# Tuning a nanobody against a MarR family protein

Target, a bacterial MarR family protein: MVCVAVAMRDTTGVRIARVYDAYQASDGYRVLVDRLWPRGVSRAAARIDDWAKNLAPSASLRRWFGHEPARFEAFRRFYIEELLSNPAAEEDRRRVLAHPMVTLLYAASTTKHNHAIVLREFLIRGGATAES

Starting nanobody: QVQLVESGGGLVQAGGSLRLSCAASGSIISRYSMGWYRQAPGKQRELVAAINNDGSIYYADSVKGRFTISRDNAKNTVYLQMNSLKPGDTAVYYCNLLKITDRRISAYWGQGTQVTVSS

A model of the two together, with the target as the first chain:
């Protein structure tokens, strides 16, 4: 056995999948990150462990974004601003990151320009809010 | 050190207007996303308007058509022009600046300015 005194990493593996994709045992803690429960998804069949509604973008911001690729970079920053300002989002973040492997589940059909990509970035890089 | 100072709040009758200002020091605002947030007693803080470094602008549905965010890069100041104010707009208004690096995400906040809209 090798006990190596390396810098401790407080990291959780974070994956992304559509809520409609087949369950995989390797998904770990499965977290729905949409504000509304997706159509056609049974709670029992979906095997969703947590519904972290406060990690979803606001309805207003989601409508503004409209999944338009040209808006994605601005959406990314505005969504991160919402996440940093909301204590309930921090509570949800802490709960989600208490698990070694997490899969973020979303309903949108686009795989390239969706909020789950941004949320994964936030969860991995999310840090302290500096107050002035 | 980044510092943000809000001003321009006050008491106004419904239907009136106010212009909020957020003067920044210790950072160049044109490089970052700047936002206006508000928090009414007993409610969560909410993003009201934001302007990205590329000039993209977002407004919450509750203020679209009534509020205008803008910035003056020469004065390093961001503004919120608030027209057609309603009692429901009563809140403390906060300015923020968002920095994103490859290792962390940081937000800087002002102290807030009170806006009170009487009926």
């Amino acid at each position: 056995m090798v006990c190596v005194a390396v810098a401790m990493r407080d990291t959780t593996g974070v994956r992304i999948a559509r809520v409609y994709d087949a369950y995989q045992a390797s998904d770990g803690y499965r977290v729905l990150v949409d504000r509304l429960w997706p159509r056609g998804v049974s709670r029992a069949a979906a095997r969703i462990d947590d519904w972290a509604k406060n990690l979803a973008p606001s309805a207003s911001l989601r409508r503004w974004f409209g999944h338009e690729p040209a808006r994605f970079e601005a959406f990314r920053r505005f969504y991160i601003e919402e996440l940093l300002s909301n204590p309930a989002a921090e509570e949800d973040r802490r709960r989600v990151l208490a698990h070694p492997m997490v899969t973020l589940l979303y309903a949108a059909s686009t795989t390239k320009h969706n909020h789950a990509i941004v949320l994964r970035e936030f969860l991995i890089r999310g840090g302290a809010t500096a107050e002035s | 050190q980044v510092q943000l100072v809000e001003s321009g709040g006050g008491l106004v009758q419904a239907g009136g207007s106010l212009r909020l200002s957020c003067a920044a020091s210790g950072s160049i605002i044109s490089r970052y996303s700047m936002g206006w947030y508000r928090q009414a007693p007993g409610k969560q803080r909410e993003l009201v308007a934001a302007i990205n470094n590329d000039g993209s602008i977002y407004y919450a549905d509750s203020v679209k058509g009534r509020f205008t965010i803008s910035r003056d890069n020469a004065k390093n100041t961001v503004y919120l022009q608030m027209n057609s104010l309603k009692p429901g707009d009563t809140a403390v208004y906060y300015c923020n600046l968002l920095k994103i690096t490859d290792r962390r995400i940081s937000a800087y906040w002002g102290q807030g300015t009170q806006v009170t809209v009487s009926s």

The starting nanobody lay against a largely helical site. Its CDR2 met the target's S60, L61, W64, A74 and F78, its framework reached target E81, E82 and S85, and its CDR3 covered target I80, F122 and R125. Numbering is sequential along each chain and follows no antibody scheme.

All structures and outcomes here were computed, with a predicted interface score standing in for an assay. Each mutant was made from the running best and compared with it, and its mutations were kept only if it became the new running best. Mutated positions always belong to the nanobody.

## 1. L98Y and D102W

Computed binding went down sharply. L98 had nestled against target R77, I80 and E81, while D102 only grazed target R125. The mutant could not be placed reliably, so crowding by the larger rings was only a guess.

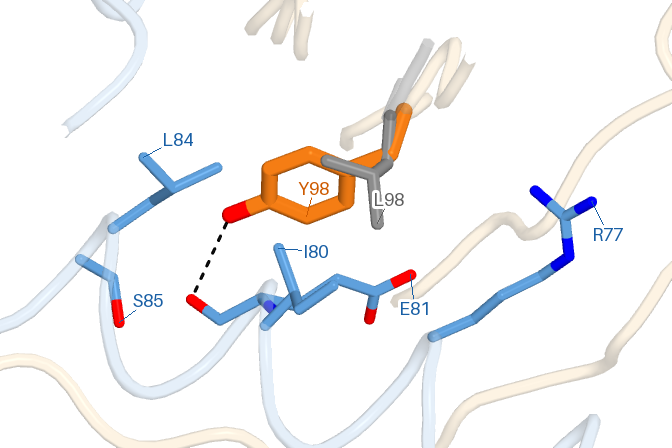
L98Y beside target R77, I80 and E81, with the old side chain gray, the new one orange and target residues blue. Each close-up shows one of several predicted models, with close polar atoms joined by dashes; a bond that most other predictions lack is treated as absent in the text.

## 2. I57M and Y108F

This pair was predicted to be harmless, though no improvement. Residue 57 hydrogen-bonded to target W64 through its backbone, which methionine did equally well. F108 gave up tyrosine's packing on target A130 and merely brushed target E131, at little apparent cost.

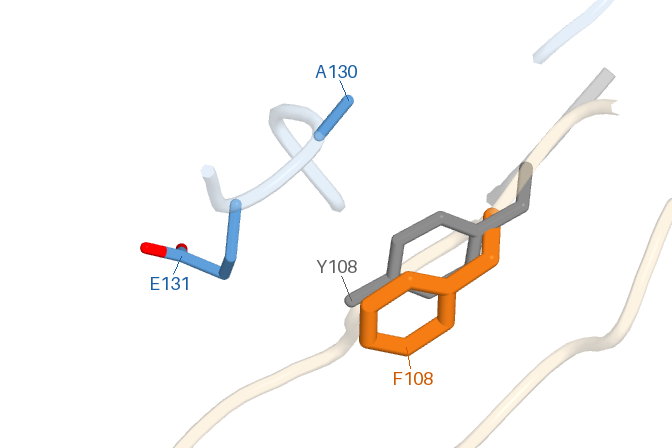
Y108F near target A130 and E131.

## 3. G35H and L98V

The mutant was inferior by the score. H35 added packing on target F78 and E81, but the shorter V98 lost target R77 and I80, keeping only E81. The nanobody's S33 also exchanged its hydrogen bond to target E81 for contact with F78. The losses seemed to outweigh the new packing.

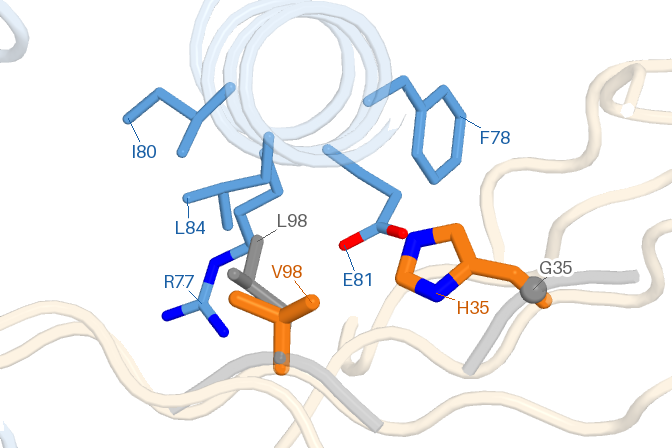
L98V and G35H among target R77, F78, I80 and E81.

## 4. N52I and Y108W

These mutations were predicted to be very harmful. N52 had rested on target A74 and F78, and Y108 on target A130. With no trustworthy model of the new complex, the contacts offered no explanation.

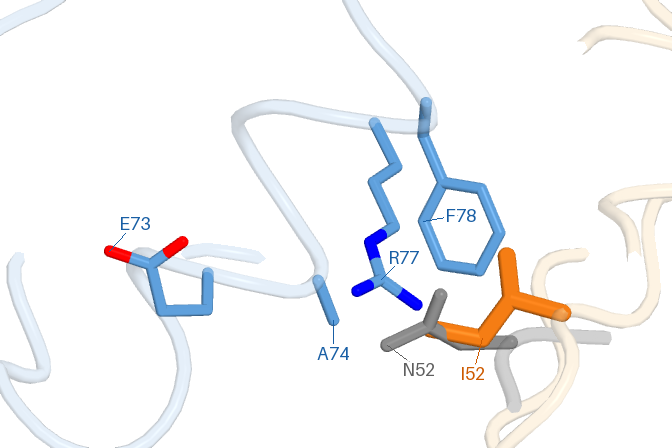
N52I near target A74, R77 and F78.

## 5. N52D and I105F

Computed binding went up, making this the running best. D52 kept asparagine's packing on target A74 and F78, and its negative charge added a salt bridge to target R77. F105 retained target I80, F122 and R125, while its larger ring also reached E121. The nanobody's A107 settled on target L84, and its Y37 traded a hydrogen bond to target E81 for one to the E82 backbone. Either mutation could have supplied the gain.

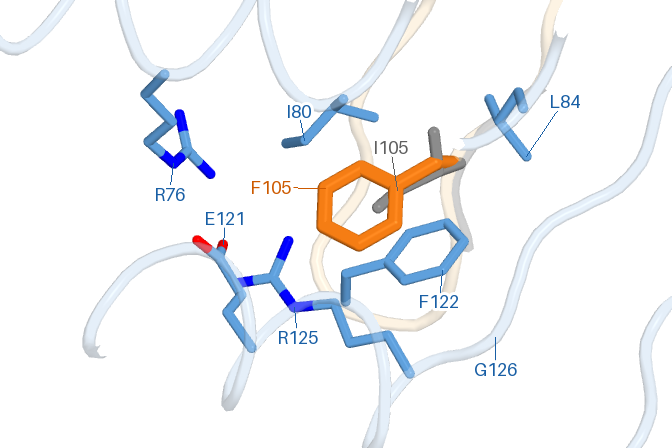
I105F among target I80, E121, F122 and R125.

## 6. I57V and F105P

By the score, this mutant was far inferior. V57 preserved the backbone bond to target W64. P105 touched target I80, L84 and F122 but lost E121 and R125, and the nanobody's T101 and D102 lost their backbone bonds to R125. Proline, short and rigid, probably disturbed the loop's fit.

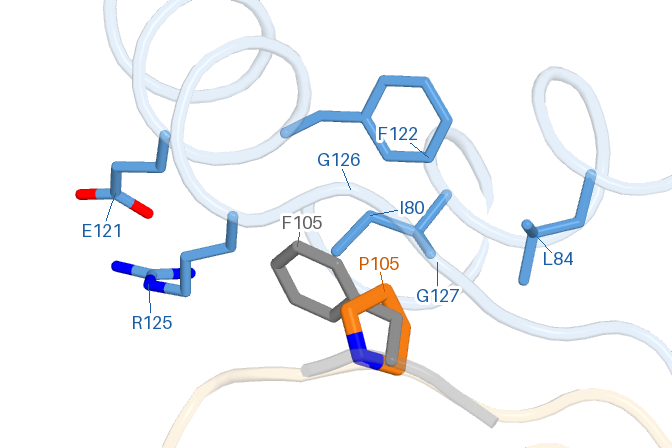
F105P near target I80, L84, F122 and R125.

## 7. A50Y and Y58M

The pair was predicted to be harmful. Y50 reached beyond target F78 to E81 and E82, hydrogen-bonding to the target backbone, but the nanobody's Y37 and L47 lost contacts with those glutamates. M58 kept tyrosine's packing partners without its hydrogen bond to target S60. The bulky Y50 may simply have displaced useful framework contacts.

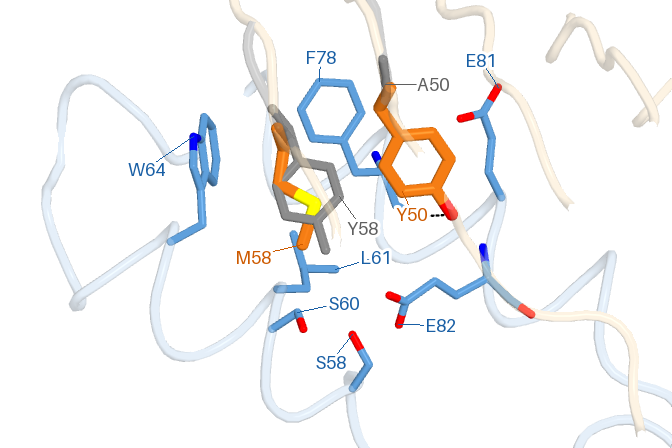
Y58M and A50Y along target S60, W64, F78, E81 and E82.

## 8. L98Y and F105I

Computed binding fell steeply, and no reliable pose emerged. Both original side chains had leaned on target I80. Isoleucine at 105 had been compatible with the starting complex, whereas both mutants carrying Y98 lacked a dependable pose, so suspicion fell on the tyrosine.

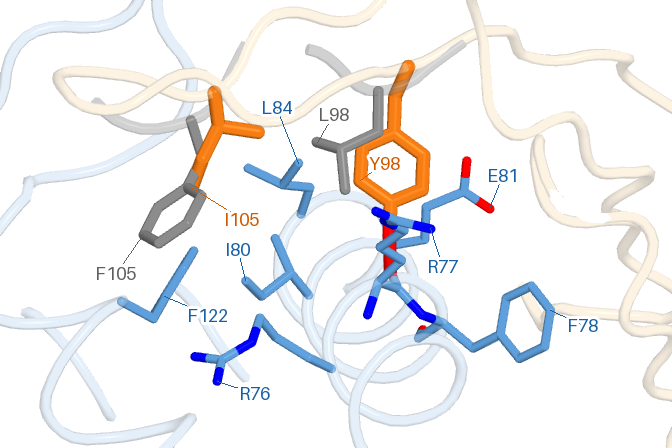
F105I and L98Y around target R77, I80, E81 and F122.

## 9. G35P and S106L

This mutant proved inferior by the score. P35 lost glycine's faint contact with target E81, and L106 only skimmed target V4 and A5. The nanobody's Y37 lost its bond to the target E82 backbone, and its A107 left target L84. Proline may have strained the strand leading to Y37.

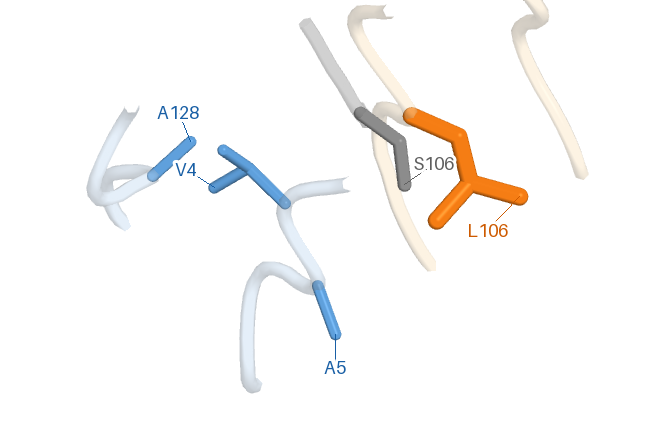
S106L near target V4, A5 and A128.

## 10. F105R and Y108R

The arginines were predicted to be strongly harmful. Neither held a lasting target contact, and the nanobody shifted, losing Y37's bonds to the target backbone at E81 and E82. Y108 had already been free of stable contacts, so the likelier cause was a positive charge replacing the ring against target I80, F122 and R125.

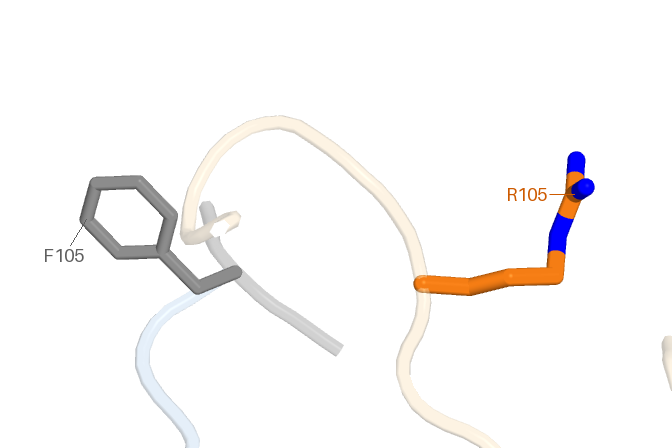
F105R with the old nanobody laid onto the new pose, where no target residue is close enough to be drawn.

## 11. Y58P and L98V

Computed binding dropped a long way. P58 kept target W64 and F78 but lost S60 and L61, while V98 again held only target E81. The nanobody's Y37 lost its bonds to the target backbone too. Shortening both side chains probably left too little surface covered.

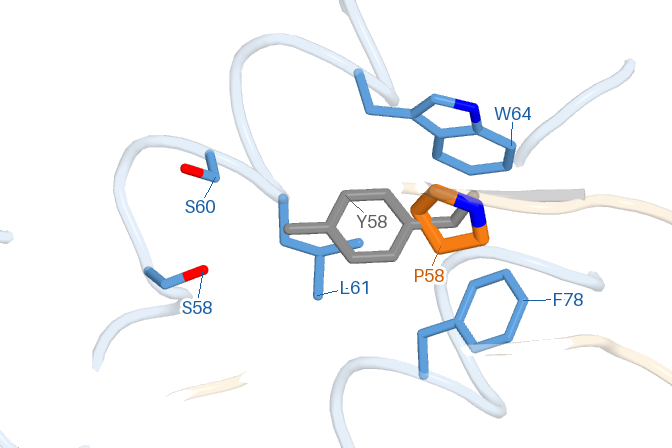
Y58P beside target S60, L61, W64 and F78.

## 12. F105L and Y108V

Computed binding hardly moved. L105 packed on the same target residues as phenylalanine and made a backbone bond with target R125, suggesting that an aromatic ring was not essential. Residue 108 had no consistent partner before or after.

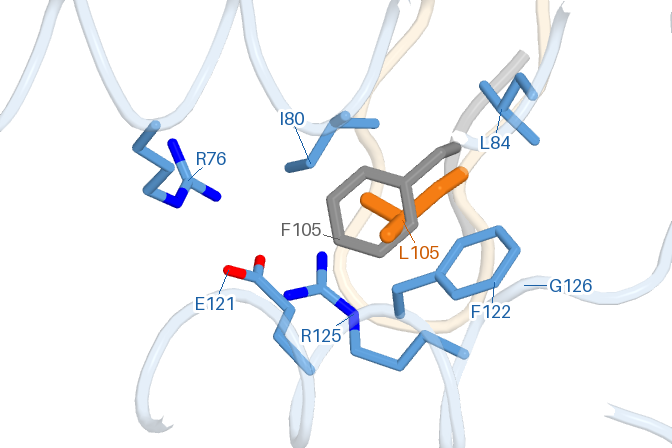
F105L among target I80, E121, F122 and R125.

## 13. I100D and S106Y

Together these were predicted to be helpful, and the mutant became the running best. I100 had made only glancing contacts, whereas D100 formed salt bridges with target R76 and R125, despite the like charge of target E121 nearby. Y106 packed on target A128, where serine had found no firm partner. The nanobody's D102 lost its backbone bond to target R125, but the additions apparently more than compensated.

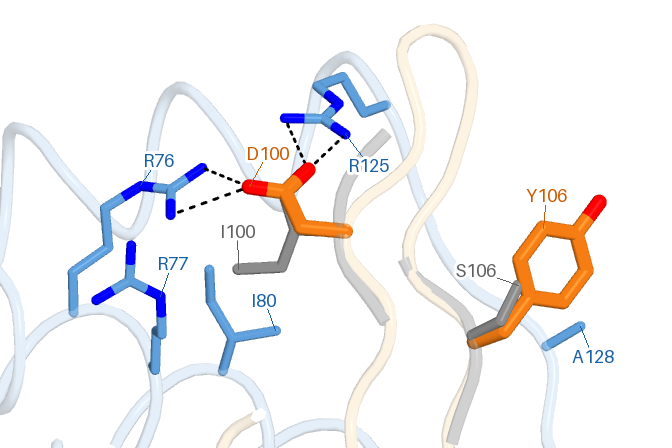
I100D and S106Y near target R76, R125 and A128.

## 14. S56V and Y58F

The mutant was superior by the score and took over as the running best. S56 had scarcely reached target A74 and F78, while the nonpolar V56 packed on target W64 and A74. F58 kept the ring's contacts with target S60, L61, W64 and F78. Tyrosine's hydrogen bond to S60 disappeared, but the nanobody's D61 gained one. The pair plausibly suited this hydrophobic patch better.

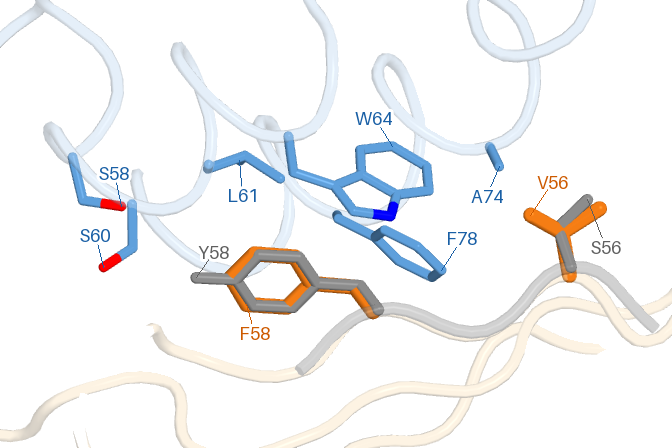
Y58F and S56V against target S60, L61, W64, A74 and F78.

## 15. R104G and A107I

Predicted binding stayed about level. G104 lost arginine's hydrogen bond to the target G127 backbone. I107 added target E81 to its packing on L84, but lacked alanine's backbone bonds with target A128 and A130. The contacts did not show why these losses cost so little.

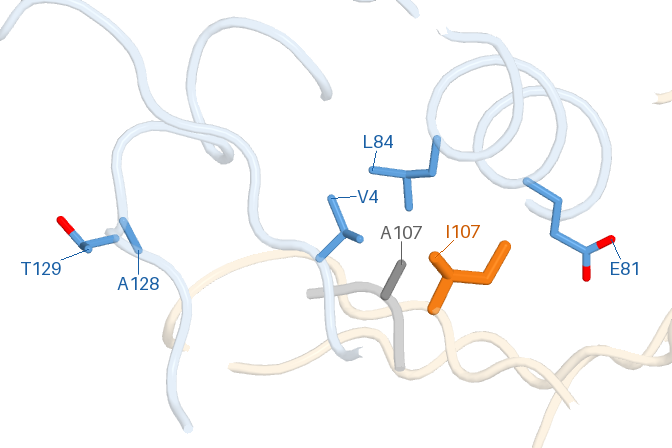
A107I near target E81, L84 and A128.

## 16. D54W and F105H

Computed binding went down. D54 had lain just within reach of target R77, and W54 found no stable partner. H105 kept phenylalanine's packing and its backbone bonds with target G126 and A128, so contacts explained little. A more polar ring beside target I80 and F122, or the lost negative charge near R77, may have mattered.

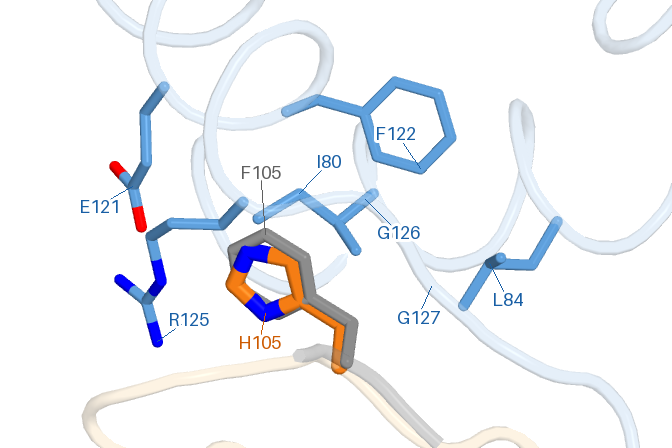
F105H among target I80, E121, F122 and R125.

## 17. I57T and Y106F

Both changes together were predicted to be harmless, leaving the running best in place. T57 kept the backbone bond to target W64, and F106 still packed on target A128, so tyrosine's hydroxyl appeared dispensable.

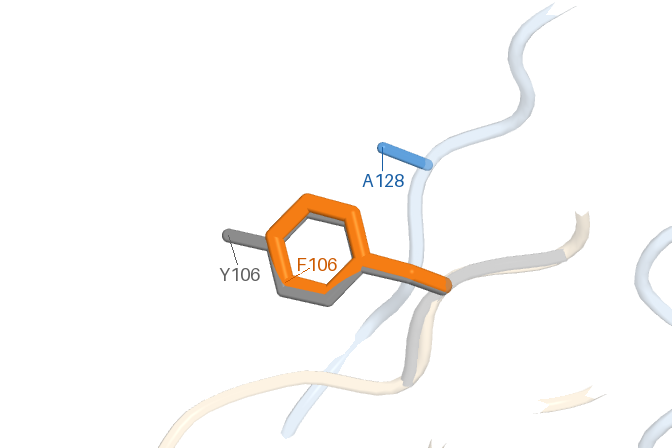
Y106F beside target A128.

## The resulting design

Mutant 14 was the overall best, carrying N52D, S56V, Y58F, I100D, I105F and S106Y. It was far superior to the start by the score, and its interface was predicted with confidence.

Final nanobody: QVQLVESGGGLVQAGGSLRLSCAASGSIISRYSMGWYRQAPGKQRELVAAIDNDGVIFYADSVKGRFTISRDNAKNTVYLQMNSLKPGDTAVYYCNLLKDTDRRFYAYWGQGTQVTVSS

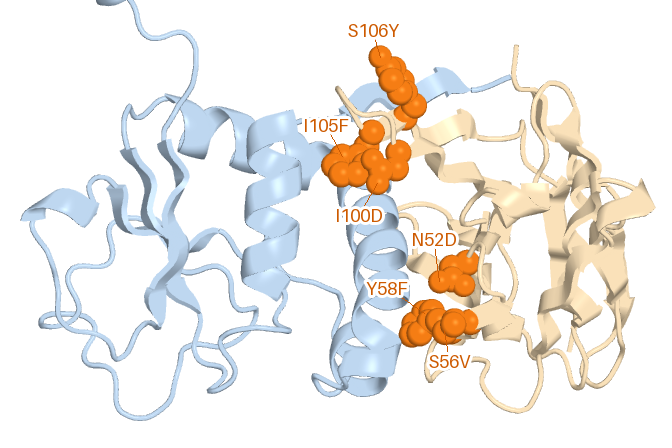
The final complex, with the target pale blue, the nanobody pale orange and side chains that differ from the start as orange spheres.

## What this target wants

The predictions favored nonpolar side chains on the hydrophobic patches: valine at 56 and phenylalanine at 58 around target W64, leucine at 98 against target I80, and phenylalanine or leucine at 105 against target I80 and F122. They also favored aspartates at 52 and 100, facing target R77, R76 and R125, and an aromatic ring at 106 on target A128. Because mutations came in pairs, their individual contributions remained uncertain.

In the final model, the nanobody's S33 and Y37 held target E81, and the backbone of residues 105, 107 and 109 paired with the target's C-terminal stretch. Position 57, which bonded through its backbone, tolerated methionine and threonine, while 108 accepted phenylalanine and valine.

The predictions argued against proline at 35, 58 or 105, tyrosine or valine at 98, and arginine or histidine at 105. Extra bulk at 35 or 50 also deserved caution, since its new contacts came with the loss of established ones.